Engineer: The target is glutathione transferase from Diptera: MPMGQMPVLEVDGKRVHQSLAMCRYVAKVVGVAGNNPFEDLQIDAIVDTINEFRLKIAIVSYEPDDAVKEKKMITLTQEVIPFYLTKLNVIAKENGGHLVLNRTTWADIYFAGIIDYLNYLTKLDLLENFPNLREVVEKVLSNENIQKYIAQRPVTEV

The starting minibinder is: GDDNPDRAVSAEVRFERDEDGRPVLVADFTTKSGRRVRVTTPLLPHELGRPLLLVVAQKRARQ

Here is the predicted structure of the unmutated complex.
Amino acid sequence: MPMGQMPVLEVDGKRVHQSLAMCRYVAKVVGVAGNNPFEDLQIDAIVDTINEFRLKIAIVSYEPDDAVKEKKMITLTQEVIPFYLTKLNVIAKENGGHLVLNRTTWADIYFAGIIDYLNYLTKLDLLENFPNLREVVEKVLSNENIQKYIAQRPVTEV
Amino acid sequence: GDDNPDRAVSAEVRFERDEDGRPVLVADFTTKSGRRVRVTTPLLPHELGRPLLLVVAQKRARQ
């Protein structure tokens, strides 16, 4: 993997390289984190759940043996994907189209930022039958600055 | 929230290329406490949540 493709956060010249740690700090900078430690805990718990889901998909996608991968894809599709997405979809309904705290937090933005990649890895439309999660993503993508970014970003495979 | 000393009071987000010519997003923030924050991120599919967070800051910094 190219080493030049790692994210870098610099704060007063000090470098940090951890992906979710960087997102958590940036969320404070841009105002989409919690307003107190307990709210931050609630957001972290949801983000950790989303990241567990992502990692379980990634492990199957990385499997080099086609026959083993096919078997793992059956379990992923029949058990793992429904378990996580049904739970998250209920949470999104309970939070008015948000993943936590009834408002936009970095949990929503993180989920919206990775869902296309997860669809690519699984070859599925993961949110086809999860309308509350689709609403979470649509709300994030309705942001004018995000729309401008998407229109301007260089074309990538995914 | 609003009493957060690390909250951005200015933000600039731009596309650049790294030494290998690959596209990156660079965000420079100045916080309420005067801290300088720079994020440089490649546009990797599995990490696109970070660029979305950065562009939200542009909207809020216009206050």
């Amino acid at each position: 993997m190219p080493m030049g493709q790692m994210p870098v956060l610099e704060v007063d010249g000090k470098r940090v390289h951890q992906s979710l740690a960087m997102c958590r700090y940036v969320a404070k900078v841009v105002g989409v984190a919690g307003n107190n430690p307990f709210e931050d805990l609630q957001i972290d718990a949801i983000v950790d759940t989303i990241n567990e889901f992502r990692l379980k998909i990634a492990i199957v996608s990385y499997e080099p043996d086609d026959a083993v991968k096919e078997k793992k894809m059956i379990t992923l599709t029949q058990e793992v994907i429904p378990f996580y997405l049904t739970k998250l979809n209920v949470i999104a309904k309970e939070n008015g189209g948000h993943l936590v705290l009834n408002r936009t937090t970095w949990a929503d933005i993180y989920f919206a930022g990775i869902i296309d990649y997860l669809n690519y890895l699984t070859k599925l439309d993961l949110l086809e039958n999860f309308p509350n999660l689709r609403e979470v993503v649509e709300k994030v993508l309705s942001n004018e600055n995000i729309q401008k970014y998407i229109a301007q970003r260089p074309v990538t495979e995914v | 929230g609003d009493d957060n000393p690390d909250r951005a009071v200015s933000a600039e987000v731009r596309f650049e290329r790294d030494e290998d010519g690959r596209p990156v997003l660079v965000a420079d923030f100045t916080t309420k406490s005067g801290r300088r924050v720079r994020v440089t991120t490649p546009l990797l599919p599995h990490e696109l949540g970070r660029p979305l967070l950065l562009v939200v800051a542009q909207k809020r910094a216009r206050q």

Analyst: All structures and binding outcomes here come from computer prediction, not laboratory measurement.

Engineer: The first variant takes binder Arg7 to Leu and Val55 to Ile. Arg7 rests on target Val30 and Gly31, and Val55 on target Asn145 and Tyr149. Does the association become less stable?

Analyst: No, predicted stability is about the same, so the starting design remains the parent, the best so far. Leu7 only grazes the target, while Ile55 lies against a different patch, including target Val26, Trp106 and Ile109. Binder Asn4 loses its hydrogen bond to the target, so gains and losses may cancel.

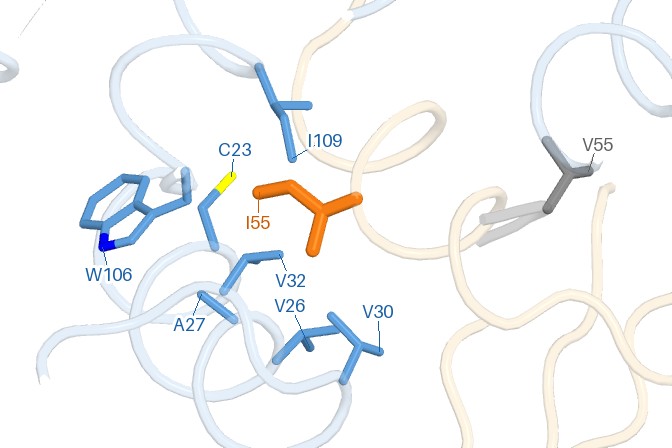
Val55 to Ile near target Val26, Trp106 and Ile109, with the overlaid old side chain gray, the new one orange and target residues blue. Throughout, dashed lines are the polar contacts of just the one model drawn; the description keeps to bonds found in a majority of the models.

Engineer: Binder Leu48 touches target Gly113, and Arg60 brushes target Val30. Which way does affinity move with Leu48 to Gln and Arg60 to Tyr?

Analyst: Upward, in the prediction, and this becomes the parent. Gln48 holds no steady contact, while Tyr60 settles against target Val30. An aromatic ring may suit that nonpolar surface better than a charge, but neither substitution is tried alone.

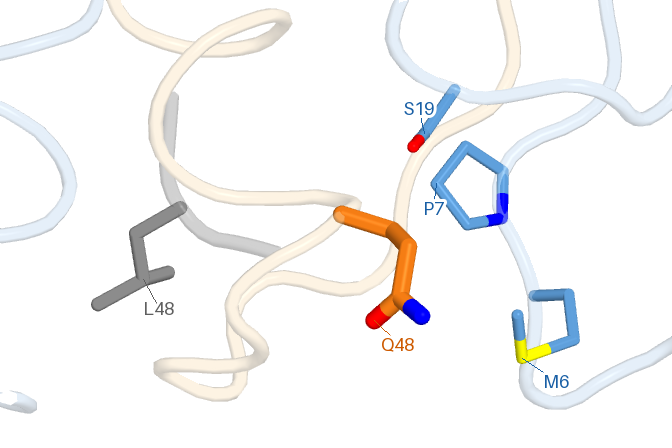
Leu48 to Gln, with target Met6, Pro7 and Ser19.

Engineer: Binder Ala8 touches target Val29 and shares a backbone hydrogen bond with it, while Leu52 has no steady contact in this parent. Does Ala8 to Leu with Leu52 to Tyr bind more tightly?

Analyst: No, predicted binding is essentially unchanged, and the parent stays. Tyr52 reaches a largely nonpolar patch including target Ala112, Leu141 and Ile146. Leu8 still touches Val29 but loses the backbone bond, and binder Asn4 and Asp6 lose theirs to the target, perhaps offsetting the new packing.

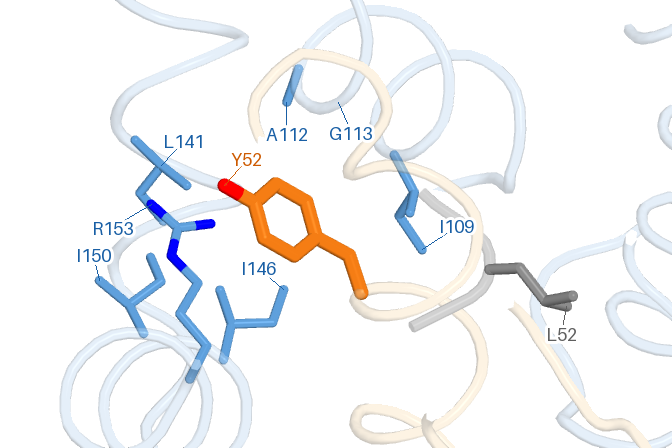
Leu52 to Tyr, with target Ala112, Leu141 and Ile146.

Engineer: On the binder's strands, Arg22 touches target Gln5, and Val37 touches target Val11 and Tyr25. Do Arg22 to Lys and Val37 to Ile make it stick better?

Analyst: No, modelled binding stays roughly where it was, and neither is kept. Lys22 lets go of Gln5, and Ile37 keeps Tyr25 while trading Val11 for target Val29, apparently one hydrophobic contact for an equivalent one.

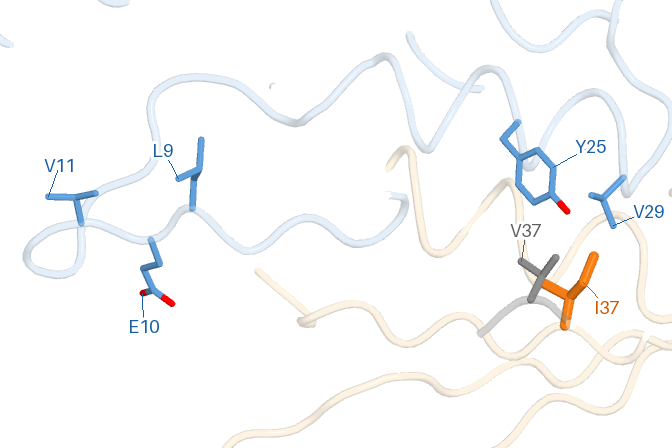
Val37 to Ile, with target Val11, Tyr25 and Val29.

Engineer: Do Arg22 to Gln and Arg36 to Lys destabilize the complex? Besides Arg22's contact with target Gln5, binder Arg36 pairs its backbone with target Asp12.

Analyst: No, computed stability is similar, and the parent stands. Neither new residue keeps a steady contact. With two replacements tolerated, Arg22's contact looks dispensable.

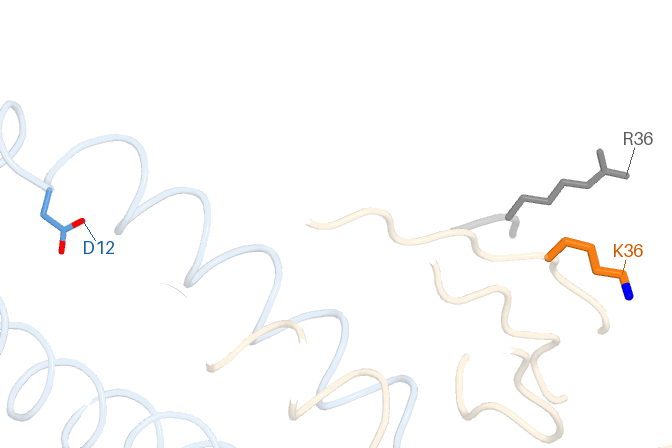
Arg36 to Lys, with target Asp12.

Engineer: Where does affinity go with Ala8 to Phe and Leu53 to Phe? Binder Ala8 still sits on target Val29, and Leu53, in the helix, lacks a steady contact.

Analyst: Sharply downward, by prediction, so the pair is dropped. The binder no longer finds a reliable placement, leaving no new contacts to interpret. Either ring might crowd the interface or disturb the binder's fold.

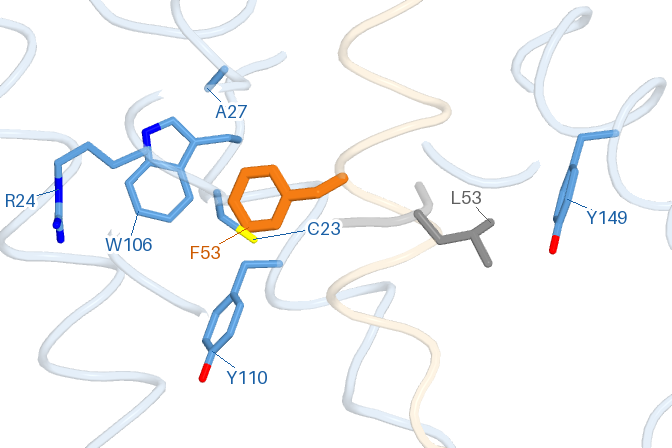
Leu53 to Phe, laid onto the parent's pose, with target Cys23, Trp106 and Tyr110.

Engineer: Binder Val55 also lacks a steady contact in this parent. Does Val55 to Ala bind more tightly?

Analyst: Yes, it is predicted to, and it becomes the parent. Ala55 only skims target Val26, Val30 and Ile109, but binder Leu52 gains target Pro7, Leu54 gains target Ala112, and Leu44 gains target Val158. The smaller side chain, which also favors helices, may let its neighbors seat better.

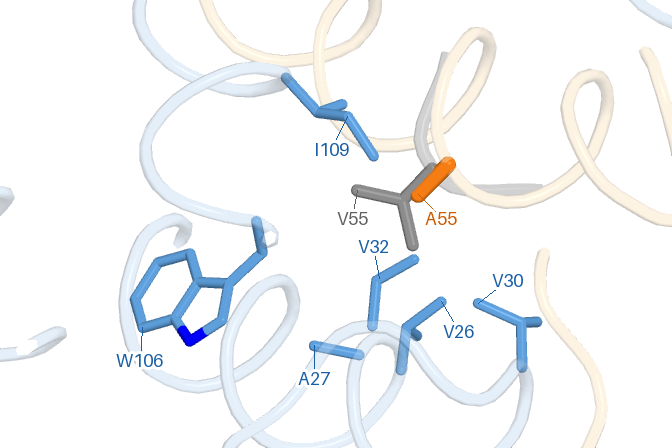
Val55 to Ala, with target Val26, Val30 and Ile109.

Engineer: Binder Ser10 makes no lasting contact, and Arg50 lies against target Gly113. Do Ser10 to Glu and Arg50 to Met improve binding?

Analyst: No, predicted binding holds about level, so the parent remains. Glu10 stays unengaged, and Met50 meets target Met22, Cys23 and Val26 as the binder shifts. That nonpolar patch suits methionine, but lost contacts, including binder Leu44's, may balance it.

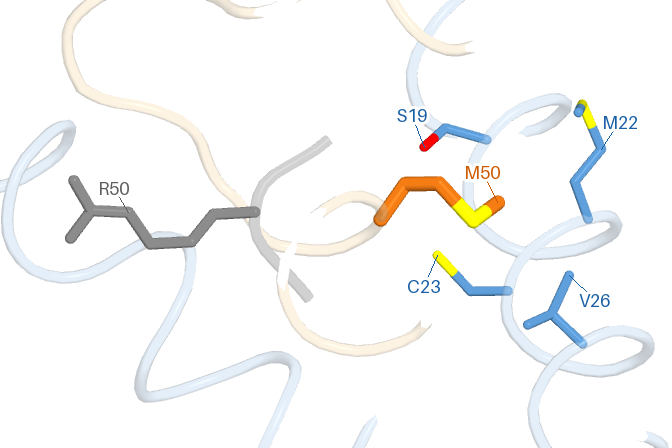
Arg50 to Met, with target Met22, Cys23 and Val26.

Engineer: Do Ala8 to Tyr and Ala61 to Leu weaken the association? Binder Ala8 is on target Val29, and Ala61 is against target Asn145, Lys148 and Tyr149.

Analyst: Yes, it is predicted to be much less stable, and both are discarded. Tyr8 keeps the backbone bond and adds target Val30, but Leu61 retains only Asn145, and binder Tyr60 loses Val30. Extra bulk at either site could be responsible.

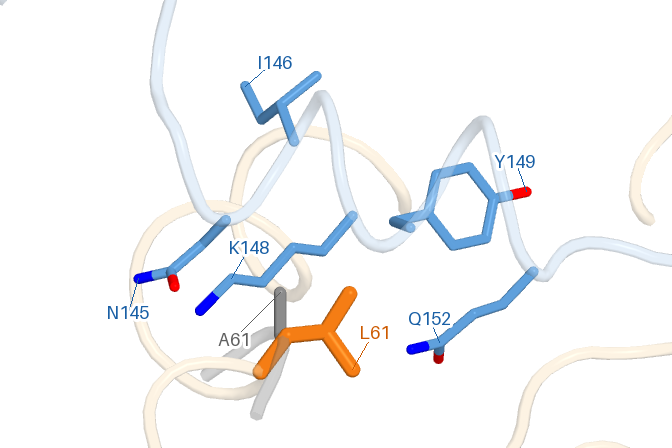
Ala61 to Leu, with target Asn145, Lys148 and Tyr149.

Engineer: Binder Leu44, in the loop before the helix, rests on target Val158. How does affinity move with Leu44 to Arg?

Analyst: Far downward in the model, so leucine stays. Arg44 merely brushes target Thr156, the binder shifts, and its Asp6 loses target Tyr25. A charged side chain probably cannot fill leucine's hydrophobic role here.

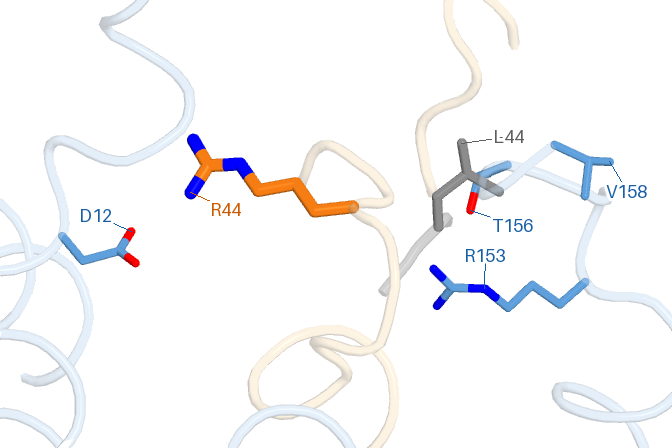
Leu44 to Arg, with target Thr156 and Val158.

Engineer: Binder Gln58 touches target Ile109 and Ile146, and its backbone hydrogen-bonds to target Asn145. Is Gln58 to Glu tighter than the parent?

Analyst: No, predicted binding is far weaker, and glutamine stays. The binder moves, leaving Glu58 in marginal contact with Asn145. The two side chains have nearly the same shape, so the likely cost is placing a charge against the isoleucines.

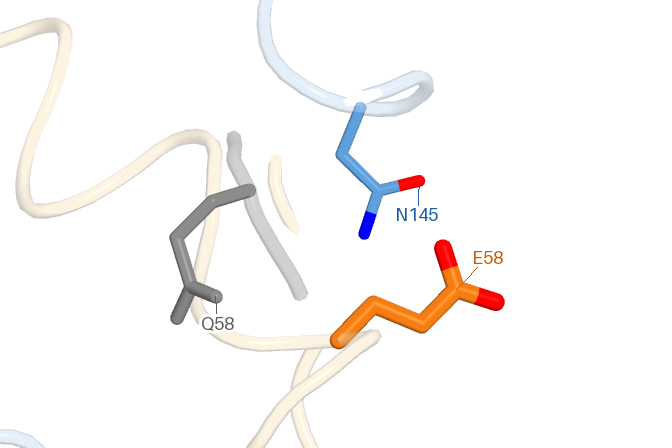
Gln58 to Glu, with target Asn145.

Engineer: Binder His46 only grazes target Met6 and Pro7. Does His46 to Ser help it stick?

Analyst: No, computed binding hardly moves, and the parent is unchanged. Ser46 just brushes target Gln5, suggesting that this loop side chain contributes little.

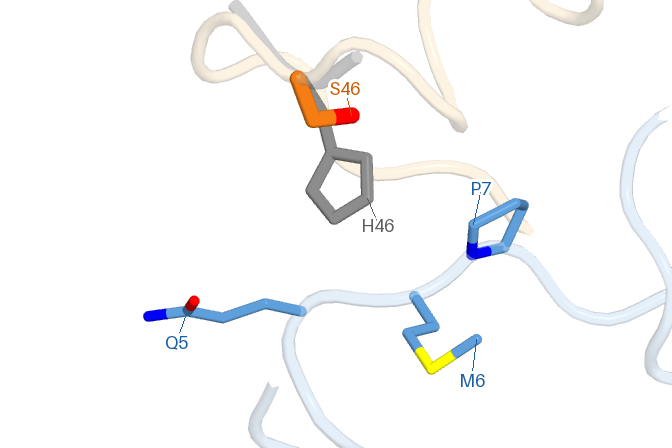
His46 to Ser, with target Gln5, Met6 and Pro7.

Engineer: Do Ala8 to Val and Lys59 to Leu make the complex less stable? Binder Ala8 is paired with target Val29, and Lys59 lightly touches target Val30 and Asn145.

Analyst: Yes, much less stable in the prediction, so neither is kept. Val8 holds its backbone bond and adds Val30, while Leu59 skims target Asn143 and Asn145. Binder Asn4 and Asp6 lose their hydrogen bonds to the target, which may matter, although the Leu8 variant loses them without an overall penalty.

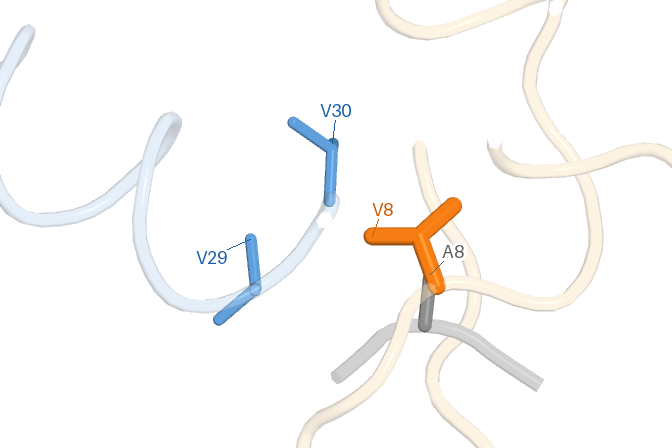
Ala8 to Val, with target Val29 and Val30.

Engineer: What happens to affinity if His46 to Ser comes with Gly49 to Thr? Both binder residues graze target Pro7, and His46 also grazes Met6.

Analyst: Predicted affinity rises, making this the parent. Ser46 has no steady contact, while Thr49 packs against Pro7. Binder Gln48 gains a hydrogen bond to target Ser19, and Arg50 gains one to the backbone of target Ala112. Since Ser46 alone is neutral, threonine probably drives the gain, offering Pro7 a surface that glycine lacks.

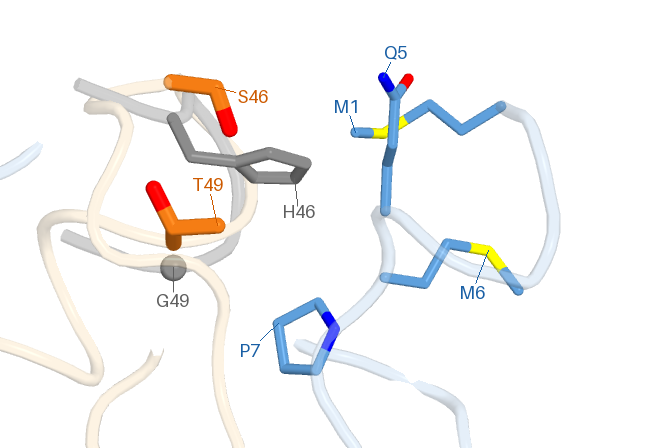
His46 to Ser and Gly49 to Thr, with target Gln5, Met6 and Pro7.

Engineer: Binder Glu47 touches target Tyr117. Arg50 now bonds to target Ala112, touches Gly113 and forms a salt bridge with Asp116. Does Glu47 to Asp with Arg50 to Met bind more tightly?

Analyst: No, modelled binding is essentially the same, and the parent holds. In a shifted pose, Asp47 forms a salt bridge with target Arg54, and Met50 covers target Pro7, Met22, Cys23 and Val26. These seem only to replace what is lost, including the contacts of binder Gln48 with Ser19 and Thr49 with Pro7.

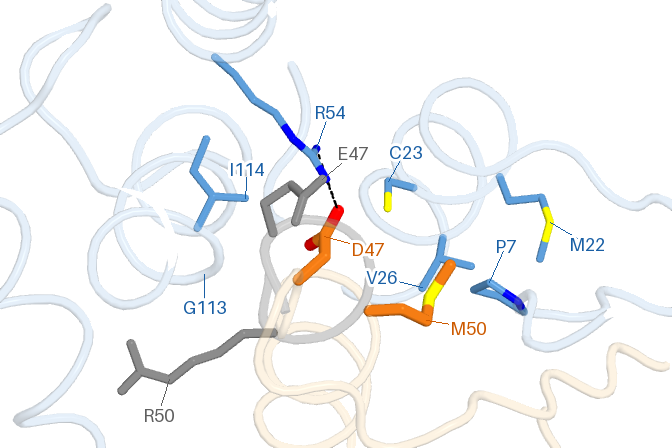
Arg50 to Met and Glu47 to Asp, with target Met22, Cys23, Val26 and Arg54.

Engineer: Binder Gly1 has no steady contact, and Leu52 now lies on target Pro7, Met22, Cys23 and Val26. Do Gly1 to Asn and Leu52 to Tyr improve binding?

Analyst: No, they worsen predicted binding and are dropped. Asn1 brushes target Gly34 and Asn35. The binder shifts, and Tyr52 sits by target Ile109, Leu141 and Ile146. Leaving leucine's patch and losing binder Gln48's bond to target Ser19 may outweigh that packing.

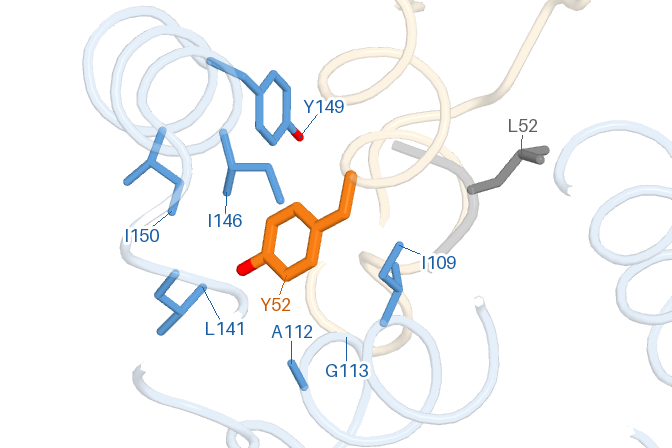
Leu52 to Tyr, with target Ile109, Leu141 and Ile146.

Engineer: Binder Lys59 now rests on target Val30. Does Lys59 to Glu destabilize the association?

Analyst: Yes, computed stability falls, so lysine stays. Glu59 still touches Val30, but binder Gln48 and Arg50 lose their hydrogen bonds to target Ser19 and Ala112. The local contacts don't explain this distant effect.

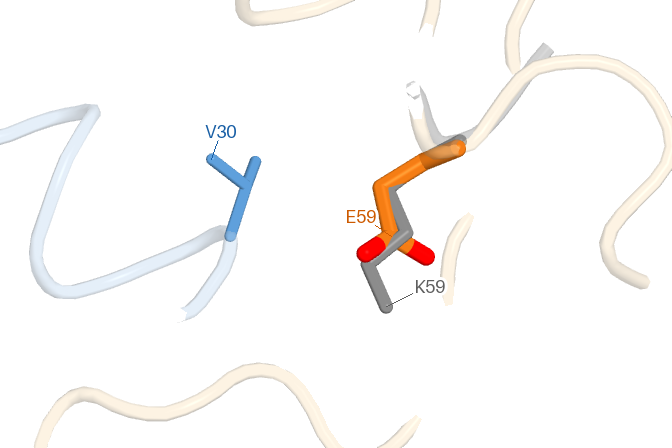
Lys59 to Glu, with target Val30.

Engineer: Where does affinity go with Arg50 to Met and Leu52 to Tyr together? Binder Arg50 holds target Ala112, Gly113 and Asp116, and Leu52 covers the patch around target Met22.

Analyst: It stays put in the prediction, as does the parent. The binder shifts so that Met50 takes target Met22, Cys23 and Val26, while Tyr52 lies by target Ile109, Leu141 and Ile146. Methionine may refill the patch that position 52 vacates, which would explain why this pairing avoids the loss seen with Asn1 and Tyr52.

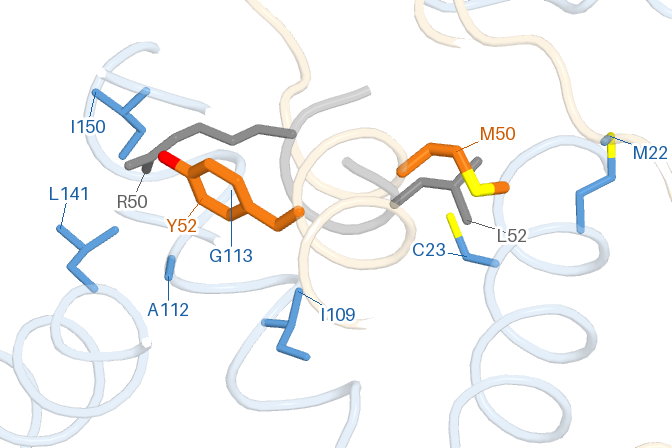
Leu52 to Tyr and Arg50 to Met, with target Met22, Cys23, Ile109 and Leu141.

Engineer: Which design is best overall?

Analyst: The one carrying His46 to Ser, Leu48 to Gln, Gly49 to Thr, Val55 to Ala and Arg60 to Tyr. It is predicted to bind far better than the start, with a confidently modelled interface: GDDNPDRAVSAEVRFERDEDGRPVLVADFTTKSGRRVRVTTPLLPSEQTRPLLLAVAQKYARQ

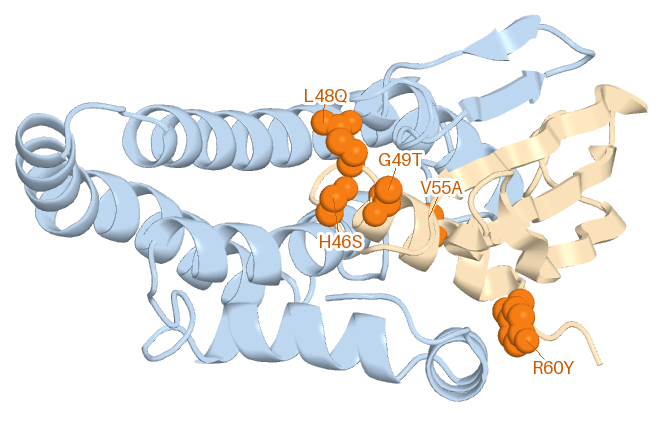
The final complex, with the target pale blue, the binder pale orange and the substituted side chains as orange spheres.

Engineer: What does this target want from a binder?

Analyst: The predictions favor a strand, binder residues 36 to 40, whose backbone pairs with target Val8, Glu10 and Asp12, beside a largely hydrophobic helix. Binder Thr49 covers target Pro7, Leu52 covers the Met22 patch, Leu54 meets target Ala112 and Leu141, and position 55 does best small. Binder Phe15 and Tyr60 set aromatic rings against target Tyr149 and Gln152. Polar anchors complete the fit: binder Gln48 to target Ser19, Arg50 to target Asp116, and Arg35 to target Asp12.

They also favor keeping binder position 44 hydrophobic, 58 uncharged and 59 as lysine, and avoiding arginine at 44 or glutamate at 58 and 59. Alanine is the safest choice at 8, since three of four variants enlarging it fare far worse, though each carries a second substitution. Extra packing that shifts the binder and costs existing contacts brings no predicted gain.